# A nanobody against a DUF4258 domain-containing protein

The surface this nanobody covers on its target, a DUF4258 domain-containing protein from the DPANN group, has three parts: a helix bearing histidine and basic side chains, strands that mix hydrophobic and basic residues, and a loop presenting a phenylalanine and an aspartate.

Target sequence: MDIIYSDHAKKRMRQRGVTELEIEHILSHAMYIKKSFDGTKEAAGIVKHRAVRIKFIEIENYIKIITVM

Starting nanobody (VHH): QLQLQESGPGLVKPSETLSLTCTVSGGSSSSVFYILSWIRQPPGKGLEWIGHILYDGETYYNPSLENRVTISVDTSKNQFSLKLSSVTAADTAVYYCWRNEDSDDSPELKDYRGQGTLVTVSS

Co-folded model of the target and the binder:
């Protein structure tokens, strides 16, 4: 499964000190995953003692990370 | 405050193309990130996501509709549109446009939703 990051997501990851490996961990071991009516999903996890939420979409064989909150 | 307004014909004949426009007005945003979405609610049913277009121009559609849907944006008019081809009675619904955005310094997304417009597919 391929993970693609939007430019905005990369910017938010830099701002919050979240690595791609940490994003992959959250996607695999999310505390919860929920669907939004705008066609996106949210996965949540803990990184460096902070809650991190990932807004993403799934398209057939890949995931696109839209933003990191 | 930013506002969204759907417009378009309320009645569409079967086999024709449903065409709606969402006009974005009000407010001033410094955000470069946004998602513009179309969502619908058939009578007596839950909300169904149709598709969205991201700030970078990429589009994504509900797989159940993707061969009939086009979402586009006209930045000069602050509008984005939905075209749904080959409609049937099953496409009768209230159609909503939706916007998510954030700024560089905010951890929270802002949600804006249009009031909705009923489109009936009927002979």

All structures and outcomes here are computed predictions, and real binding may differ. Residues are numbered sequentially along each chain, not by an antibody scheme. Each variant is compared with the working design, the best so far, which at first is the starting nanobody.

## 1. I35E

Binder Ile35, in CDR1, rests against Lys55 and Ile66 on the target's strands. In silico, I35E should lower affinity for the target.

The variant has no reliable predicted pose, so its contacts are unknown. Glutamate might seem a natural partner for the lysine, but stripping water from a charge beside an isoleucine probably costs too much. Ile35 stays.

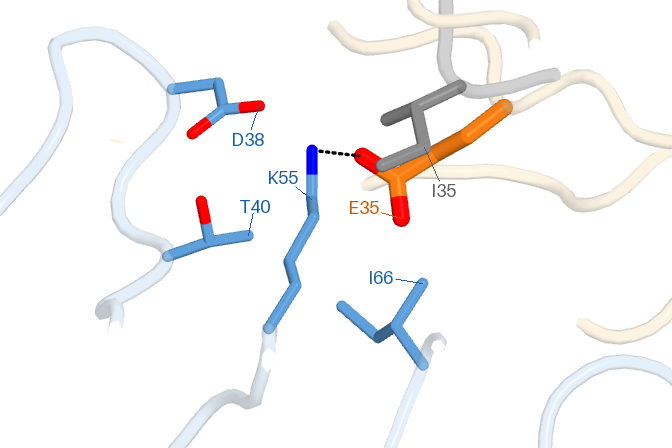
I35E with target Asp38, Thr40, Lys55 and Ile66, showing the old side chain in gray, the new one in orange and target residues in blue. Only one of the repeated predictions is pictured each time, with dashes for its possible hydrogen bonds; a bond that most other predictions lack is treated as absent in the text.

## 2. E58S

Binder Glu58, in CDR2, forms a salt bridge with target Lys64. With E58S, predicted binding holds about steady.

Serine hydrogen-bonds to the same lysine, while binder Tyr60 loses its own bond to it. A neutral polar partner appears to serve about as well as a charged one here. The working design keeps Glu58.

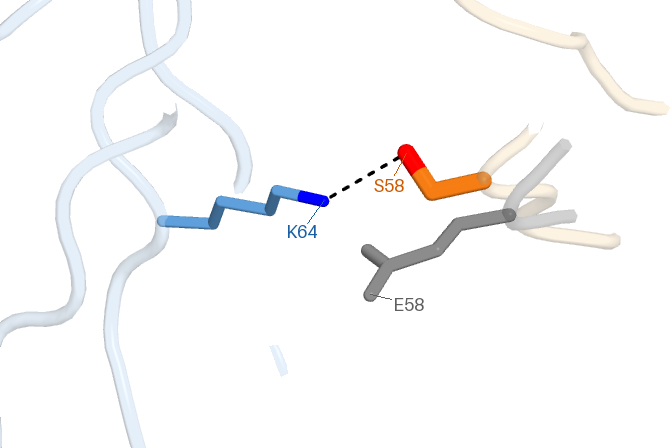
E58S beside target Lys64.

## 3. S106D+D111T

Both positions lie in the binder's CDR3. Ser106 grazes target Arg12 and Arg16, and Asp111 has no consistent contact with the target. S106D+D111T is predicted to make binding much stronger.

Neither new residue settles against the target. Elsewhere, binder Trp49 gains contact with target Phe37 and binder His52 with target Gly39, while binder Ile35 loosens from target Lys55 and binder Tyr60 loses its bond to target Lys64. These shifts do not readily explain so large a gain, and neither edit can be credited alone. Both enter the working design.

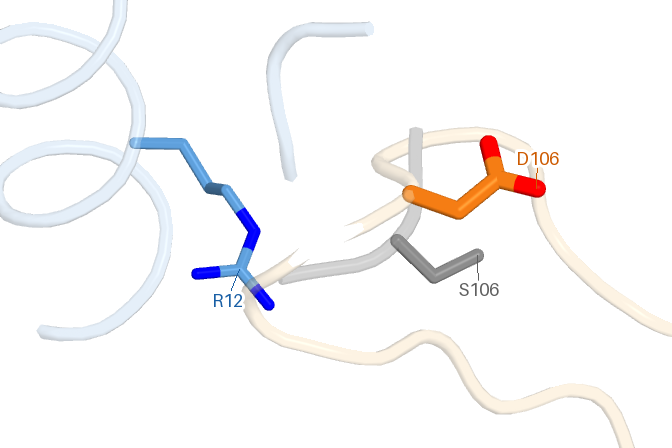
S106D with target Arg12.

## 4. I35W

Binder Ile35 now only brushes target Thr40, Lys55 and Ile66. In silico, I35W should reduce affinity.

Tryptophan lies against those residues and hydrogen-bonds to target Asp38. However, binder Phe33 leaves target Thr67, and salt bridges break between binder Asp56 and target Lys64 and between binder Asp104 and target Arg12. The large ring probably wins its contacts by displacing its neighbours, so an edit must be judged across the whole interface. Ile35 is retained.

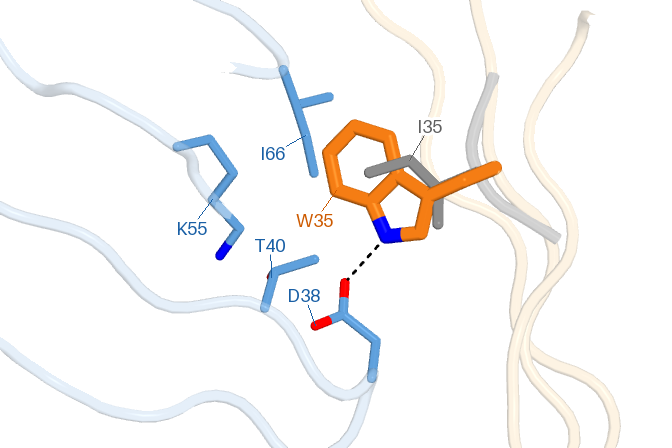
I35W among target Asp38, Thr40, Lys55 and Ile66.

## 5. Y55R+S103L

Binder Tyr55, in CDR2, lies against target His8 and hydrogen-bonds to its backbone. Binder Ser103, in CDR3, bonds through its own backbone to target Arg12. With Y55R+S103L, modelled binding drops sharply.

Leu103 keeps the backbone bond, but Arg55 finds no lasting partner, and the salt bridge from binder Asp56 to target Lys64 is among the other losses. Trading a well-placed ring for a positive charge near a basic helix is the likelier cause, although the edits are not tested separately. Neither is kept.

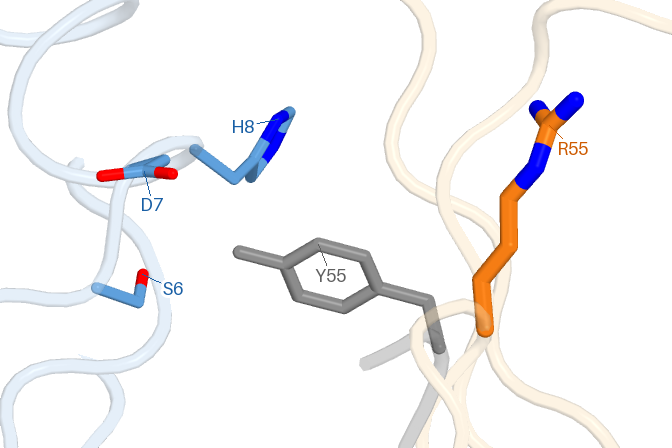
Y55R with target Ser6, Asp7 and His8.

## 6. F33M

Binder Phe33, in CDR1, sits where the target's helix meets a strand, touching His8, Ile66 and Thr67. F33M is expected to leave binding about the same.

Methionine reaches the same residues, with minor repacking elsewhere. Its long, flexible, nonpolar chain can plausibly fill much of the space the ring occupies. Phe33 remains in the working design.

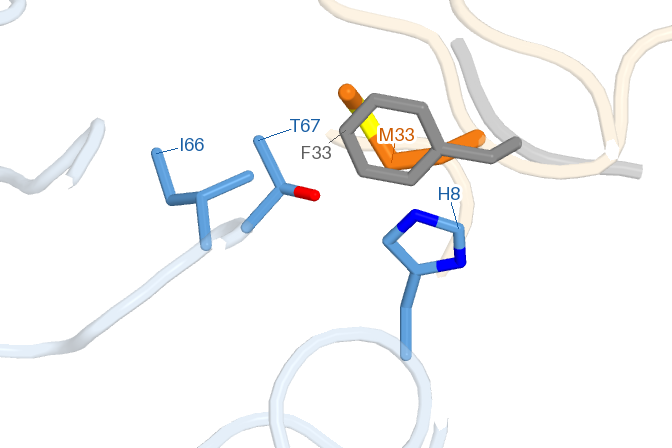
F33M with target His8, Ile66 and Thr67.

## 7. E58R+D102S

Binder Glu58 pairs with target Lys64. Binder Asp102, in CDR3, hydrogen-bonds to target His8 and forms a salt bridge with target Arg12. In silico, E58R+D102S should lower affinity greatly.

The predicted pose is too uncertain to read. Together the edits remove acidic partners of a basic surface and add a positive charge near a lysine, so an electrostatic mismatch is likely. Each edit's share is unknown, and both are set aside.

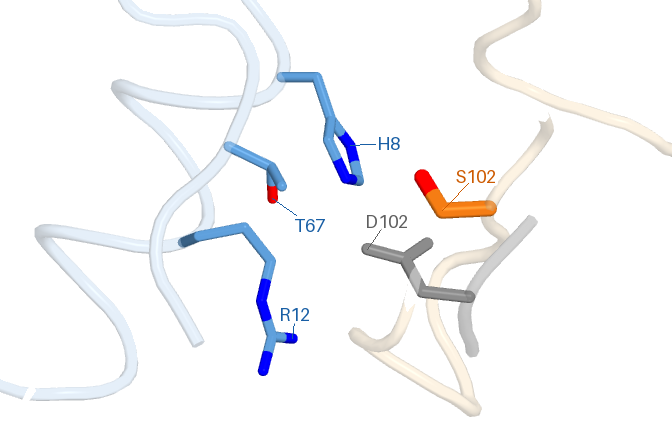
D102S with target His8, Arg12 and Thr67.

## 8. F33D

This edit puts an acid in place of binder Phe33, the ring against target His8, Ile66 and Thr67. With F33D, computed binding falls steeply.

Aspartate still touches His8 and forms salt bridges with target Lys11 and Arg12, but it no longer reaches the strand. Binder Trp49 also loses its contact with target Phe37 and its bond to the backbone of target Asp38. The new charge pairs apparently cannot repay the lost nonpolar packing. Phe33 stays.

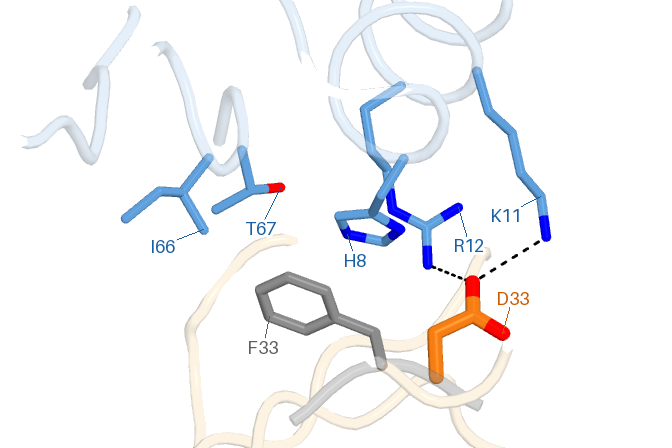
F33D among target His8, Lys11, Arg12, Ile66 and Thr67.

## 9. H52S

Binder His52, in CDR2, hydrogen-bonds to the backbone of target Asp38 and leans on target Gly39. H52S makes predicted binding stronger.

Serine preserves the hydrogen bond with much less bulk. Binder Leu54 now meets target Lys64 and Ile66, and binder Ile35 meets target Asp38, although binder Tyr60 leaves target Ile59 and binder Asp104 loses its salt bridge to target Arg12. The smaller side chain may let CDR2 seat more closely. H52S joins the working design.

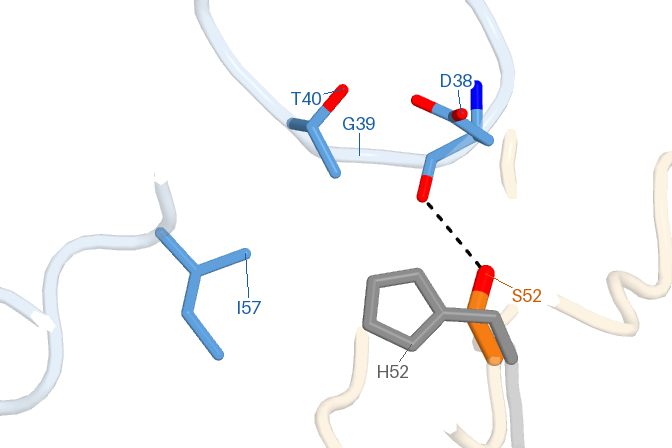
H52S with target Asp38, Gly39, Thr40 and Ile57.

## 10. V32G

Binder Val32, in CDR1, makes no sustained contact with the target. In silico, V32G should raise affinity.

Glycine makes none either. Elsewhere, binder Pro107 comes to rest on target Arg12, and binder Glu58 loses a hydrogen bond to target Tyr62. The contacts offer no direct explanation, though glycine's backbone freedom may help the loop position neighbouring Phe33. V32G is carried forward.

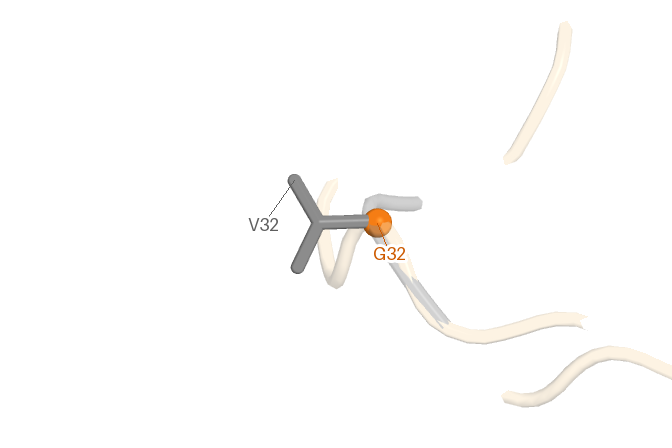
V32G, with no target residue near enough to be drawn.

## 11. D102M

Binder Asp102 engages the target's helix through a hydrogen bond to His8 and a salt bridge with Arg12. With D102M, binding drops sharply in the prediction.

Methionine gives up these interactions and lies against target Met69 instead. Binder Tyr55 and Tyr60 also lose bonds to the backbones of target Asp7 and Asp38, respectively. This single edit suggests that the carboxylate anchors CDR3 to the helix, which also fits the result of E58R+D102S. Asp102 is kept.

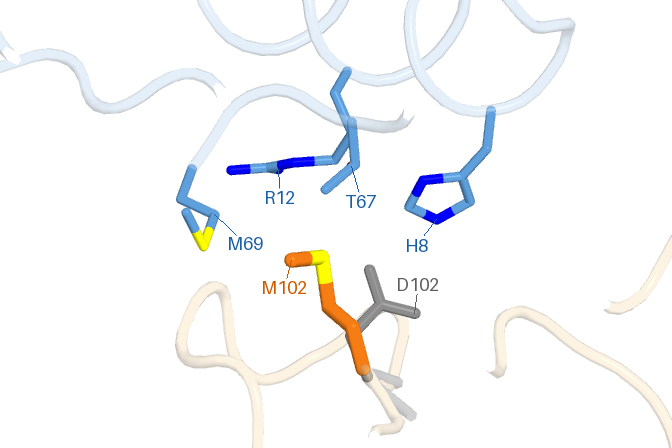
D102M with target His8, Arg12, Thr67 and Met69.

## 12. F33R

Here arginine replaces binder Phe33 in its niche by target His8, Ile66 and Thr67. F33R is predicted to make binding much weaker.

No dependable pose emerges. Arginine is long, like the tolerated methionine, but its charge probably suits neither the partly nonpolar niche nor nearby target Lys11. Charges of both signs have now fared badly at this position, and Phe33 remains.

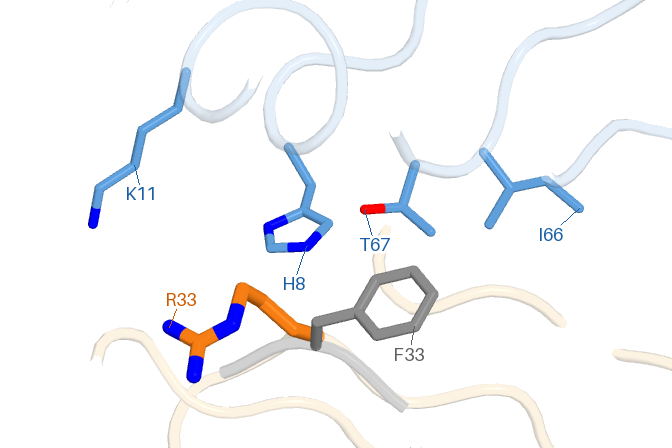
F33R with target His8, Lys11, Ile66 and Thr67.

## 13. F33L

This edit swaps binder Phe33 for a branched aliphatic residue facing the same target His8, Ile66 and Thr67. In silico, F33L should lower affinity.

Leucine touches all of them, but amid gains and losses elsewhere, binder Ile35 parts from target Lys55 and binder Tyr55 from the backbone of target Asp7. Hydrophobicity alone seems insufficient: leucine lacks the reach of phenylalanine or methionine and may fill the space less well. The edit is dropped.

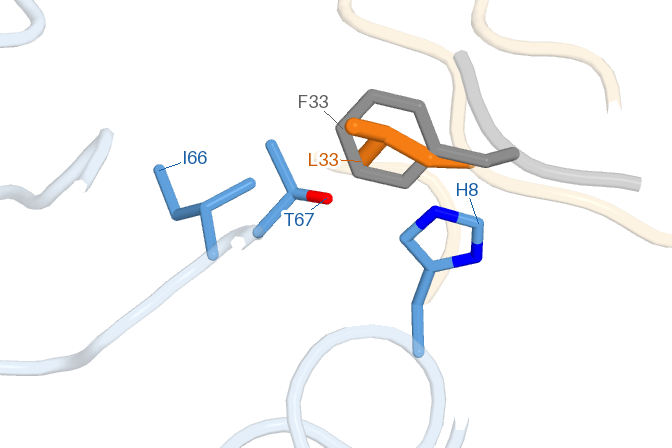
F33L with target His8, Ile66 and Thr67.

## 14. E108L

Binder Glu108, in CDR3, forms a salt bridge with Arg53 on a target strand. With E108L, modelled binding declines.

Leucine only skims the arginine, and binder Ile39 loses contact with target Phe37. Loss of the charge pair is the simplest explanation, since leucine has no way to bond to a guanidinium group. Glu108 stays.

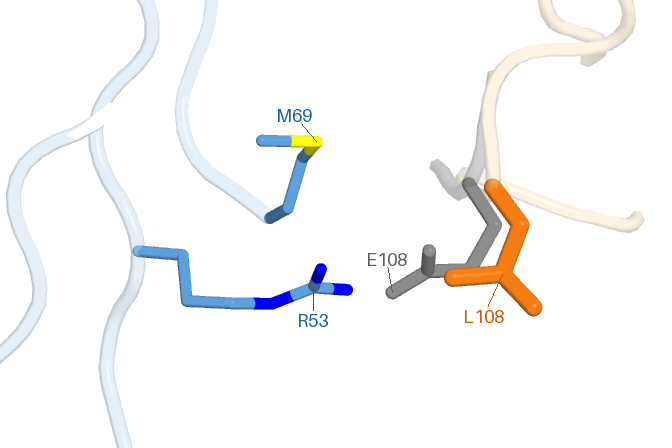
E108L with target Arg53 and Met69.

## 15. D104P

Binder Asp104, in CDR3, forms a salt bridge with target Lys11 and bonds through its backbone to target Arg12. D104P is expected to weaken binding.

Proline has no stable hold on the target, and binder Ser103 and Pro107 also lose their interactions with Arg12. Proline removes the charge and restricts the backbone, so it probably reshapes this whole stretch of the loop. Asp104 is retained.

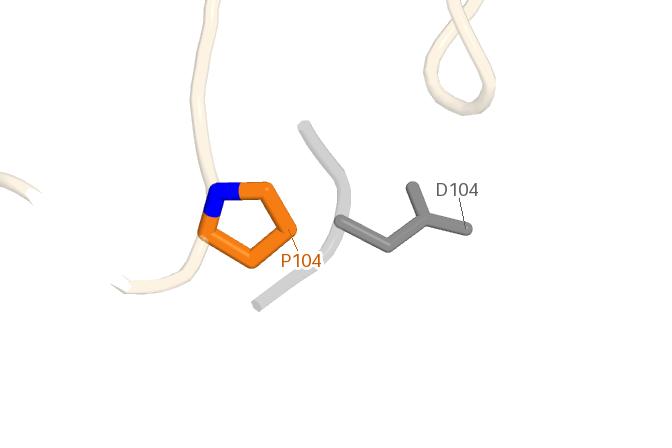
D104P, with the old binder laid onto the new pose and no target residue near enough to be drawn.

## 16. Y60T

Binder Tyr60, in CDR2, hydrogen-bonds to the backbone of target Asp38 and covers target Gly39, Thr40 and Ile57. In silico, Y60T should reduce affinity.

Threonine keeps only the Ile57 contact, and packing loosens elsewhere, including that of binder Leu54 on target Lys64. It also has a hydroxyl, but appears too short to reach the target's loop. Tyr60 stays.

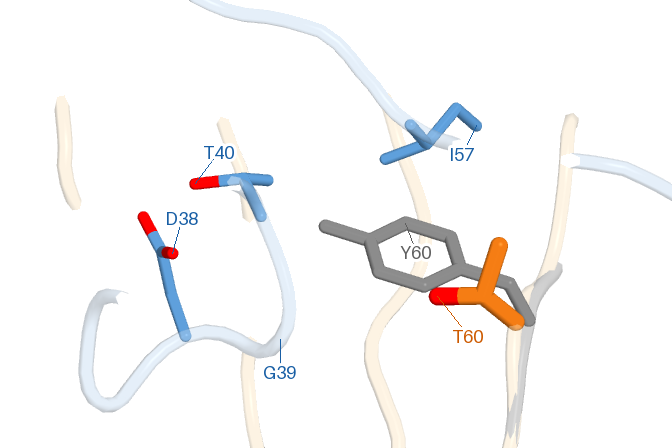
Y60T with target Asp38, Gly39, Thr40 and Ile57.

## The resulting design

The best design of the series carries V32G+H52S+S106D+D111T. It is predicted to bind far better than the starting nanobody, and its interface is modelled with confidence.

Final sequence: QLQLQESGPGLVKPSETLSLTCTVSGGSSSSGFYILSWIRQPPGKGLEWIGSILYDGETYYNPSLENRVTISVDTSKNQFSLKLSSVTAADTAVYYCWRNEDSDDDPELKTYRGQGTLVTVSS

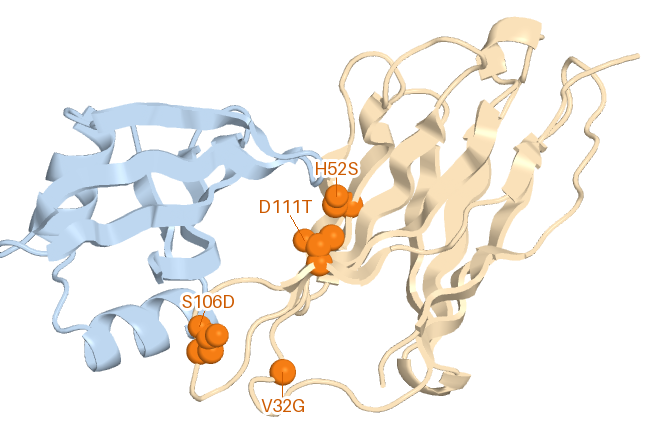
The whole final complex, with the target in pale blue, the binder in pale orange and side chains that differ from the start as orange spheres.

## What this target wants from a binder

The predictions favor acidic CDR3 side chains opposite the target's basic ones: above all binder Asp102 against target His8 and Arg12, then binder Asp104 against target Lys11 and binder Glu108 against target Arg53. At binder position 58, serine does about as well as the acid.

Between helix and strand, they favor a long nonpolar side chain at binder position 33, with phenylalanine or methionine ahead of leucine, and isoleucine over glutamate or tryptophan at 35. The target's Phe37 and Asp38 loop rests on binder framework residues Ile39, Leu47 and Trp49, and its backbone is best served by a small serine at binder position 52 and a far-reaching tyrosine at 60. Binder Tyr55 probably helps hold the helix. Positions without direct contact matter too: Gly32 is favored in the binder, as are Asp106 and Thr111 taken together.

The predictions argue against charge at binder position 33, nonpolar replacements for the contacting CDR3 acids, bulk that displaces neighbouring contacts and, probably, arginines aimed at this already basic surface.